The starting design is a 63-residue minibinder with two long helices and a short third helix near its C-terminus. Its target is a peptidase S26 domain-containing protein from Acidithiobacillus thiooxidans, and at the outset the model cannot settle on how the two fit together. All structures and changes in binding described here come from computation, not experiment.

Target sequence: MRKLTWRGSALLIGGLALGGIGLAHLPFRPIFNITPSEPYGLYDVTLFHQAAPPKLQLGEMVLFHYIAPQWAIGRYDPTGSQFLKRVGAVPGEFLFTRKLQQWVCPADTFGKACRVLGRMMLRDPKGRPMHWPVWNGYRIPPGQYYMQSTLVPISYDSRYYGLISNYQLIGHLHPLLTFGH

Starting binder: MSKEYQEAYAEMMLKFVEFIIALRTSSDPELISRKLEEFKDAHLNLVEVYKKDNEGNPFAAYS

Co-folded model of the target and the binder:
Amino acid sequence: MRKLTWRGSALLIGGLALGGIGLAHLPFRPIFNITPSEPYGLYDVTLFHQAAPPKLQLGEMVLFHYIAPQWAIGRYDPTGSQFLKRVGAVPGEFLFTRKLQQWVCPADTFGKACRVLGRMMLRDPKGRPMHWPVWNGYRIPPGQYYMQSTLVPISYDSRYYGLISNYQLIGHLHPLLTFGH
Amino acid sequence: MSKEYQEAYAEMMLKFVEFIIALRTSSDPELISRKLEEFKDAHLNLVEVYKKDNEGNPFAAYS
């Protein structure tokens, strides 16, 4: 007898049907964030236009498709997972790696005008070696962005998997109803 | 995704829909608040189930 399984199946089917109908009638496009880089909860998504490549601004909250670098395959989220990060650097800026930190500069010379993007961990929380791109005055190409989280010290972002290209971008997000950290 | 995750996701969606219905059809602030809390609890439970499903991914466990 599958009494609990039958009731579980009915609740699942009923919940999916009601969710689909409810979401179709809302004046916004909800995404429920369950990842730790930004507060958990509900976000509104504004999809990027197919006909015009987006021009993202510093600090903009963006949803994109993650592509796992070769060294990370099988460790973390699979390629194709949706990640939520903020824009840390934009096309035309220059990337540098110095003393376990990633930096961004307005010019191809490292100096006082540079700002820190983030510090690398040598090992992940499971003790496995981390890898990262090493930059020495690399100019960010058109249509590519450096993504980061500044809210948590432990973030899996562009400091490890590098620049995000336009065709990975899904949309920008605004929080609607979020819960603690 | 595990069956536990699928059930938790469905429960969260059900509570979200109940909250939206209450918000649109009721003027009772206590009912609306209760439905909101039920949705928050279901969403946080989904986060906990996600963490259990992803114990091998250390970045899923941090917030």
């Amino acid at each position: 007898m599958r009494k609990l399984t039958w009731r579980g199946s009915a609740l699942l089917i009923g919940g999916l049907a009601l969710g689909g109908i409810g979401l179709a009638h809302l004046p916004f496009r909800p995404i429920f964030n369950i990842t730790p880089s930004e507060p958990y909860g509900l976000y509104d998504v504004t999809l990027f236009h197919q006909a015009a490549p987006p021009k993202l601004q510093l600090g903009e909250m963006v949803l994109f498709h993650y592509i796992a670098p070769q060294w990370a395959i099988g460790r973390y989220d699979p390629t194709g997972s949706q990640f939520l990060k903020r824009v840390g650097a934009v096309p035309g800026e220059f990337l540098f790696t110095r003393k376990l930190q990633q930096w961004v500069c307005p010019a191809d010379t490292f100096g006082k005008a540079c700002r820190v993007l983030g510090r690398m961990m040598l090992r992940d929380p499971k003790g496995r070696p981390m890898h990262w791109p090493v930059w020495n005055g690399y100019r960010i190409p058109p249509g590519q962005y450096y993504m980061q989280s500044t809210l948590v010290p432990i973030s899996y972002d562009s400091r490890y998997y590098g620049l995000i290209s336009n065709y990975q971008l899904i949309g920008h997000l605004h929080p609607l109803l979020t819960f603690g950290h | 995704m595990s069956k536990e995750y699928q059930e938790a996701y469905a429960e969260m969606m059900l509570k979200f829909v109940e909250f939206i219905i209450a918000l649109r059809t009721s003027s009772d602030p206590e009912l609306i608040s209760r439905k909101l809390e039920e949705f928050k609890d279901a969403h946080l439970n989904l986060v906990e189930v996600y963490k259990k499903d992803n114990e091998g991914n250390p970045f899923a466990a941090y917030s």

Each variant is built on the best design so far, the incumbent, and compared with it.

## Variant 1: L44D/N57L

What happens when the binder trades a leucine for an acid in helix 2, and an asparagine for a leucine in the following loop?

Result: Predicted binding is weaker with L44D/N57L. Neither design has a reliable placement on the target, so contacts cannot explain the loss, and the two swaps cannot be judged separately. The starting design stays.

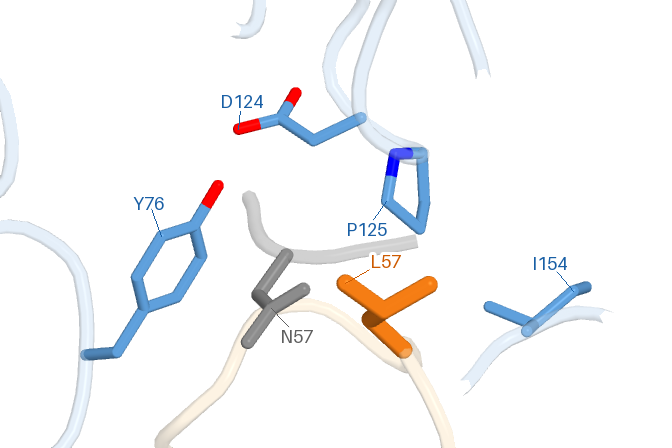
N57L near target Y76, D124, P125 and I154, with the old binder overlaid on the new pose; the old side chain is gray, the new one orange and the target's residues blue. Dashes in these pictures mark polar contacts in a single prediction; the discussion ignores those that don't recur across predictions.

## Variant 2: Y50E

Can glutamate stand in for the binder's tyrosine late in helix 2?

Result: Y50E weakens predicted binding and is dropped. The swap replaces a broad aromatic ring with a negative charge. Either change could matter, but the pose is uncertain before and after, so no particular contact can be blamed.

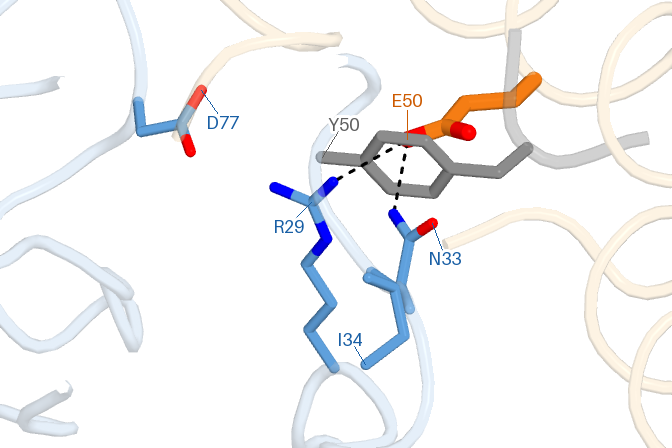
Y50E with target R29, N33, I34 and D77.

## Variant 3: S33D

How does a negative charge fare near the beginning of helix 2?

Result: With S33D, predicted binding is about the same. The binder's new aspartate finds no consistent partner on the target, which may be why its charge matters so little. The incumbent keeps serine.

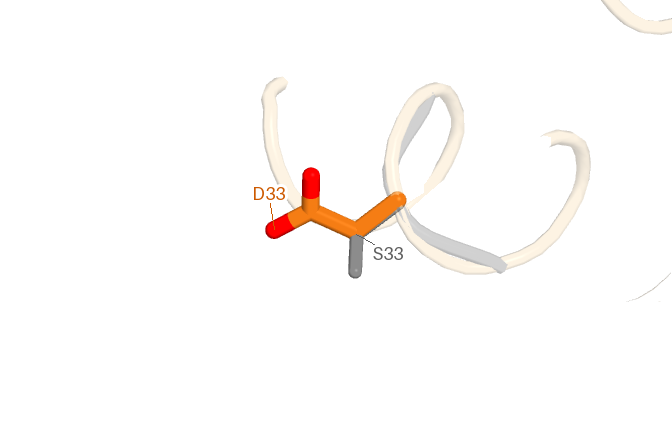
S33D, with the old binder overlaid on the new pose and no target residue near enough to draw.

## Variant 4: E55D

Does it matter if the acid at the end of helix 2 is one carbon shorter?

Result: E55D leaves predicted binding essentially unchanged. This conservative swap preserves the charge, and the binder's placement remains unresolved. It is not kept.

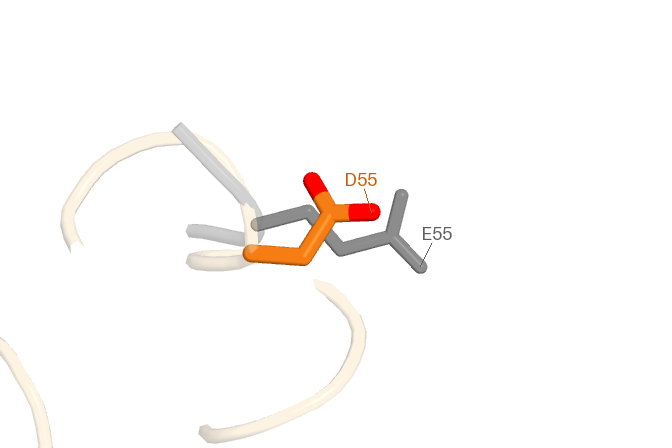
E55D, with no target residue within drawing range.

## Variant 5: V17K

What does a lysine do in place of valine in the middle of helix 1?

Result: Predicted binding hardly moves with V17K. A small hydrophobic side chain becomes long and charged, but without a trustworthy pose there is no telling what either faces. The starting design remains the incumbent.

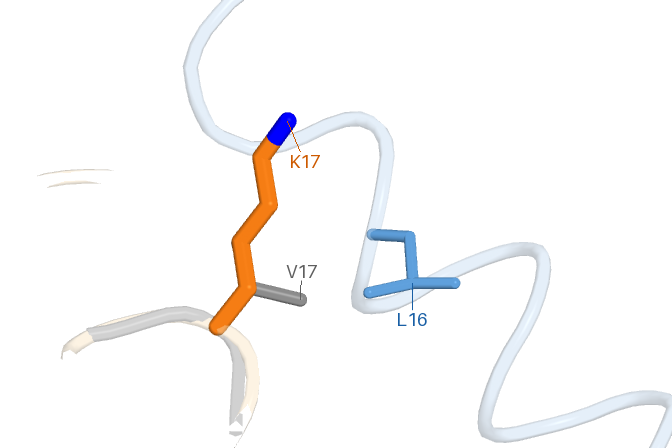
V17K near target L16, with the old binder overlaid on the new pose.

## Variant 6: K40H

How does histidine compare with lysine midway along helix 2?

Result: The prediction for K40H is weaker binding, so lysine stays. Histidine is shorter, less flexible and mostly uncharged, though the still unsettled pose cannot show which difference counts.

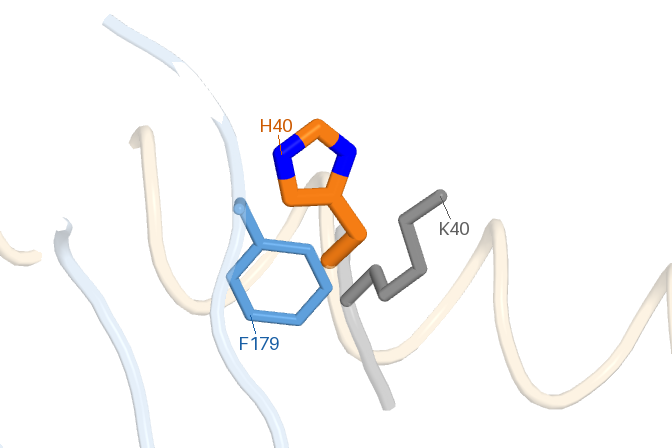
K40H beside target F179.

## Variant 7: A60N

What follows from putting a polar amide on the short third helix?

Result: Predicted binding is stronger with A60N, which becomes the incumbent. The binder now has a defined place on the target, with N60 lightly brushing target T35, Y76 and D77.

Asparagine can donate and accept hydrogen bonds, which alanine's side chain cannot, so it plausibly suits these polar loop residues. The contacts are faint, however, and explain the gain only in part.

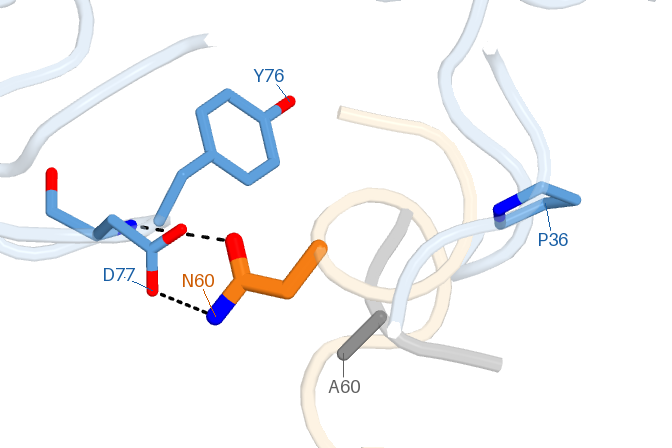
A60N with target P36, Y76 and D77.

## Variant 8: L36V/F59M

What if a leucine in helix 2 shrinks to valine while a phenylalanine in helix 3 becomes methionine?

Result: L36V/F59M strengthens predicted binding, and both swaps are carried forward. Binder V36 rests against target L177, just as the leucine did. M59 keeps the phenylalanine's contacts with target Y76, M121, P125 and Y156, while giving up M130, I154 and Y160.

Elsewhere, binder F39 now meets target L42, and binder L44 meets target Y40. A flexible methionine and a smaller valine may let helix 2 settle more closely, but neither swap is tested alone, so the credit belongs to the pair.

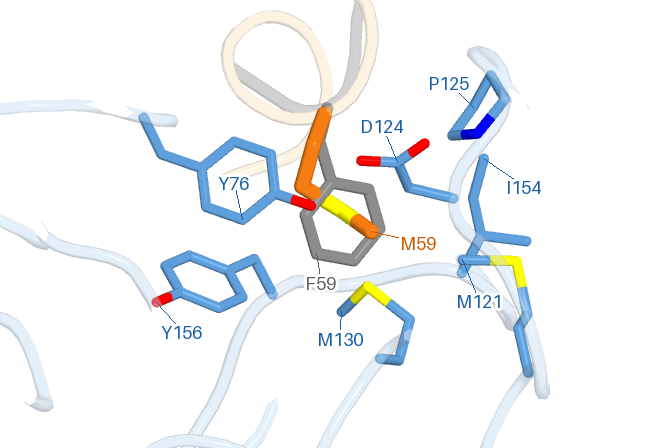
F59M among target Y76, M121, D124, P125, M130, I154 and Y156.

## Variant 9: Y50R

How does a positive charge do at binder position 50?

Result: Y50R makes no real difference to predicted binding and is not adopted. The tyrosine lies against target I34 and T35, whereas arginine keeps only I34.

Arginine's long stem can probably cover that isoleucine in place of a ring. The shorter, negative glutamate of variant 2 may be less suited to this, although it was tried in a design with no settled pose.

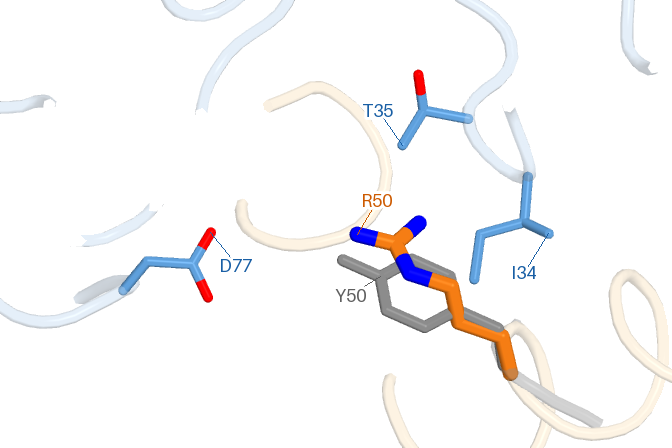
Y50R with target I34, T35 and D77.

## Variant 10: Y5F

Does the hydroxyl on the binder's tyrosine early in helix 1 matter?

Result: Predicted binding holds level with Y5F. Both rings sit against target I34, suggesting that the hydroxyl adds little. A distant hydrogen bond from binder R24 to the backbone of target G22 disappears without evident cost. The incumbent is unchanged.

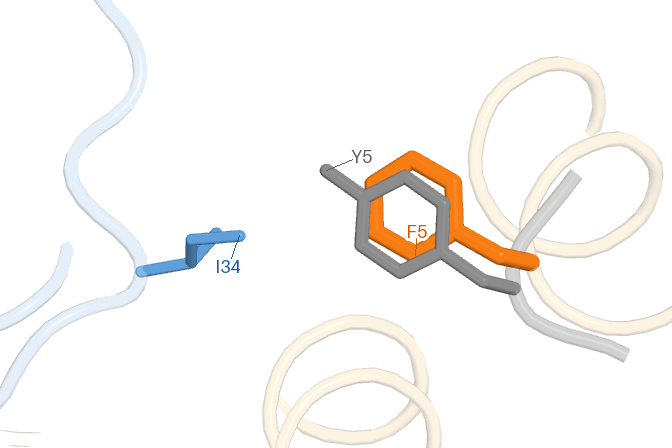
Y5F next to target I34.

## Variant 11: R24E/L46V/K51F

What comes of reversing a charge in helix 1 while adding a valine and a phenylalanine to helix 2?

Result: Predicted binding is far weaker with R24E/L46V/K51F, and the variant is discarded. In the incumbent, binder R24 lies against target G22 and H25 and hydrogen-bonds to their backbones. Binder L46 presses on target I34, and K51 grazes target Y40. After the swaps, the model can no longer place the binder reliably.

Glutamate cannot donate arginine's hydrogen bonds, and valine has less reach than leucine. Both are plausible costs, but this variant cannot separate them from each other or from K51F.

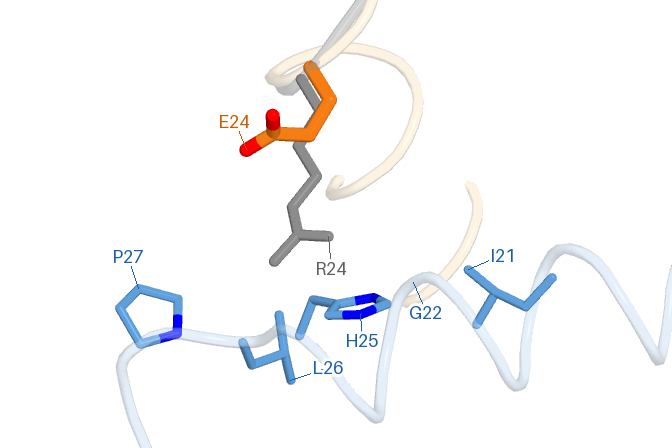
R24E with target I21, G22, H25, L26 and P27, the variant overlaid on the earlier design's pose.

## Variant 12: L46N

Can a polar side chain of similar size replace leucine at binder position 46?

Result: L46N causes a large drop in predicted binding, so leucine stays. Its firm contact with target I34 dwindles to a light touch. The effects also spread: binder R24 loses its hydrogen bond to target G22 and binder L44 leaves target F179, although binder H43 picks up target Y40.

An amide is a poor partner for isoleucine's hydrocarbon surface, so this position probably needs a hydrophobic side chain. That makes L46V a suspect in variant 11, without proving it responsible.

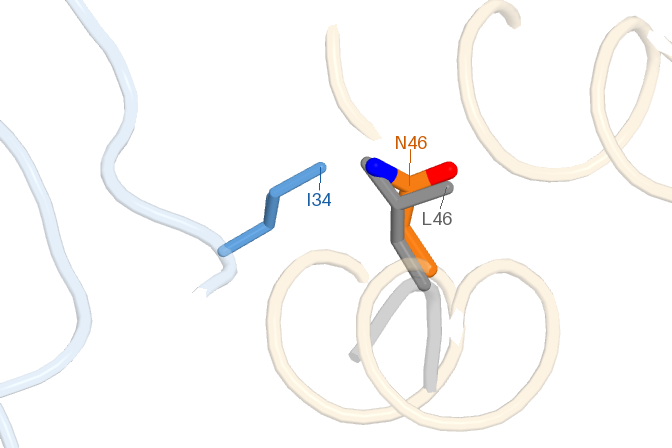
L46N next to target I34.

## Variant 13: H43V

What happens when the binder's histidine in helix 2 becomes a small, nonpolar valine?

Result: H43V gives stronger predicted binding and takes over as the incumbent. The histidine touches target F32, G41 and F179 and hydrogen-bonds to the backbones of N33 and G41. Valine retains only F179, and binder L44 loses its own contact with that residue.

The contacts alone do not explain the gain. One possibility is that burying a polar ring against these largely hydrophobic strands costs more than its hydrogen bonds repay.

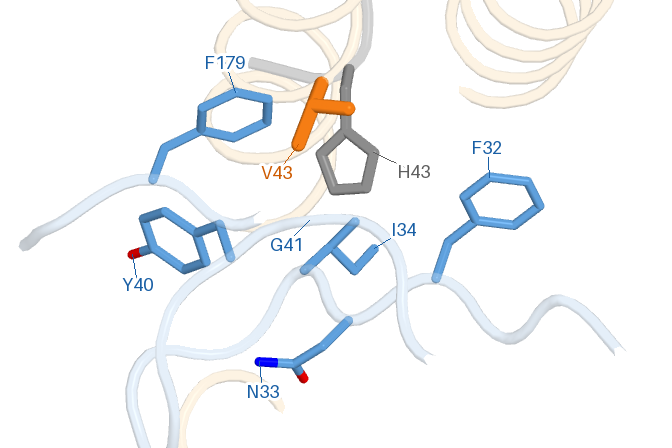
H43V among target F32, N33, I34, Y40, G41 and F179.

## Variant 14: Y50R

Does arginine at binder position 50 behave differently with V43 in place?

Result: Once again, predicted binding is about even for Y50R. Tyrosine and arginine both lean on target I34, while binder P58 loses contact with target K126. The position appears to accept either side chain, and the incumbent stands.

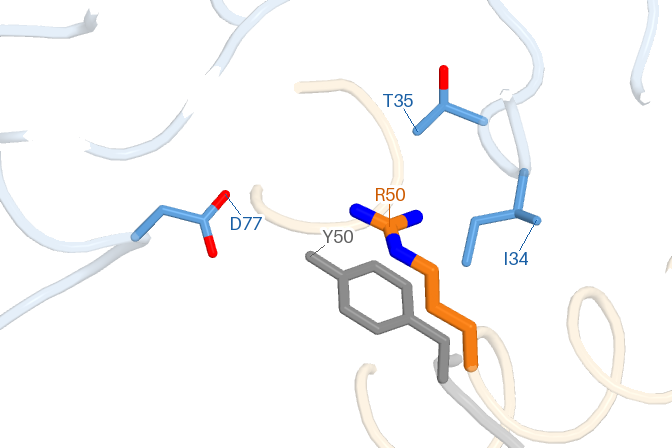
Y50R alongside target I34, T35 and D77.

## Variant 15: Y5F

And how does phenylalanine at binder position 5 fare in this background?

Result: Y5F brings no appreciable change in predicted binding. The tyrosine only skims target I34 here, and phenylalanine makes fuller contact, but that is not enough to displace the incumbent.

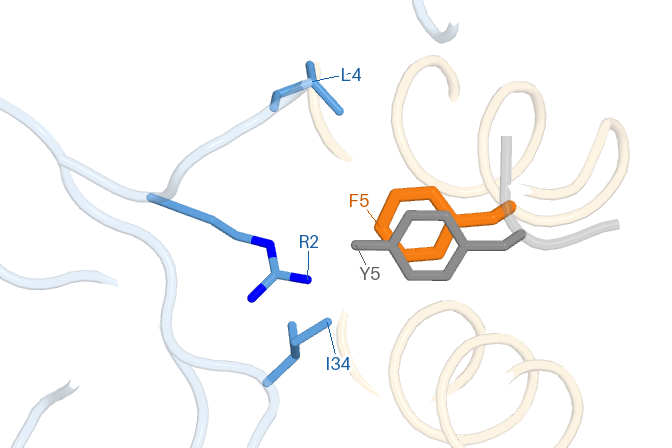
Y5F with target R2, L4 and I34.

## Variant 16: Y5F/Y50R/A61N

What do those two swaps do together, joined by an asparagine in helix 3?

Result: Predicted binding is stronger for Y5F/Y50R/A61N, and all three swaps are kept. Binder F5 closes in on target I34, and R50 maintains the tyrosine's contact with it. N61 brushes target P36, where alanine brushed both T35 and P36. Backbone hydrogen bonds from binder G56 to target K126 and from binder S63 to target K85 are lost.

These contacts offer no clear cause. Y5F and Y50R are each neutral alone, but A61N is never tried separately, so the gain could come from it or from the combination.

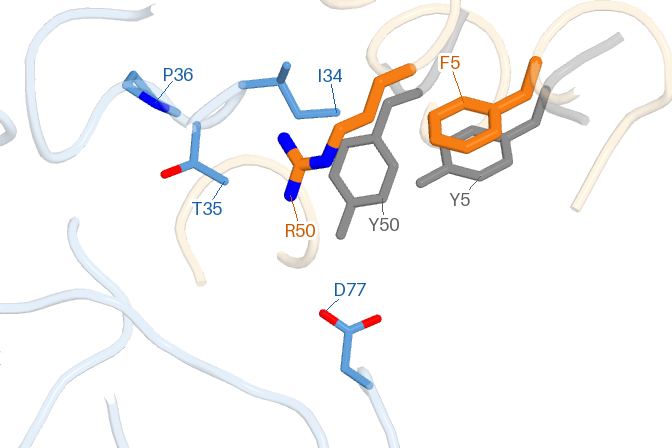
Y50R and Y5F with target I34, T35, P36 and D77.

## What the target wants

Variant 16 is the best design overall, carrying Y5F/L36V/H43V/Y50R/F59M/A60N/A61N. Its predicted binding is far stronger than the starting design's, and its interface is modelled with confidence.

Final binder: MSKEFQEAYAEMMLKFVEFIIALRTSSDPELISRKVEEFKDAVLNLVEVRKKDNEGNPMNNYS

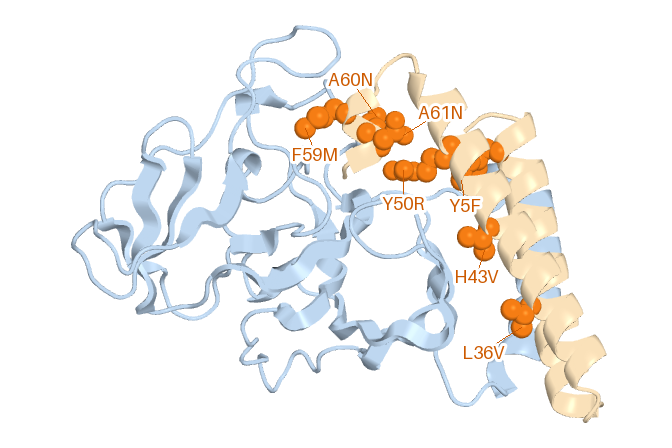
The whole final complex, with the target pale blue, the binder pale orange and side chains that differ from the start as orange spheres.

The predictions favor a broad hydrophobic face across the two long helices. Binder F16 and F39 sit at its center, both touching target F32 and L42. Around them, binder M12 and M13 cover target F32, I20 meets L26, F19 and V36 meet L177, and K40 and V43 lie against F179. Many of these positions are never varied, so their roles rest on the modelled structure alone.

Target I34 gathers binder F5, L46, V47 and R50. Here the predictions favor leucine at 46, while accepting either aromatic ring at 5 and tyrosine or arginine at 50. Nearby, they prefer compact valine to hydrogen-bonding histidine at 43.

The binder's C-terminal end needs mixed chemistry. Nonpolar M59 nestles among target Y76, M121, P125, Y156 and Y160, and Y62 covers P36, V152, I154 and S155 while its backbone bonds to K85 and Y156. Polar side chains hold the edges: binder N57 hydrogen-bonds to target R128 and the R75 backbone, N60 to the D77 backbone, and S63 to D77.

The predictions argue most clearly against asparagine at 46 and the combination R24E/L46V/K51F. They also disfavor Y50E, K40H and L44D/N57L, though only in a design without a settled pose. Above all, they favor matching the target's nonpolar surface with nonpolar side chains that fit, even at the price of some contacts.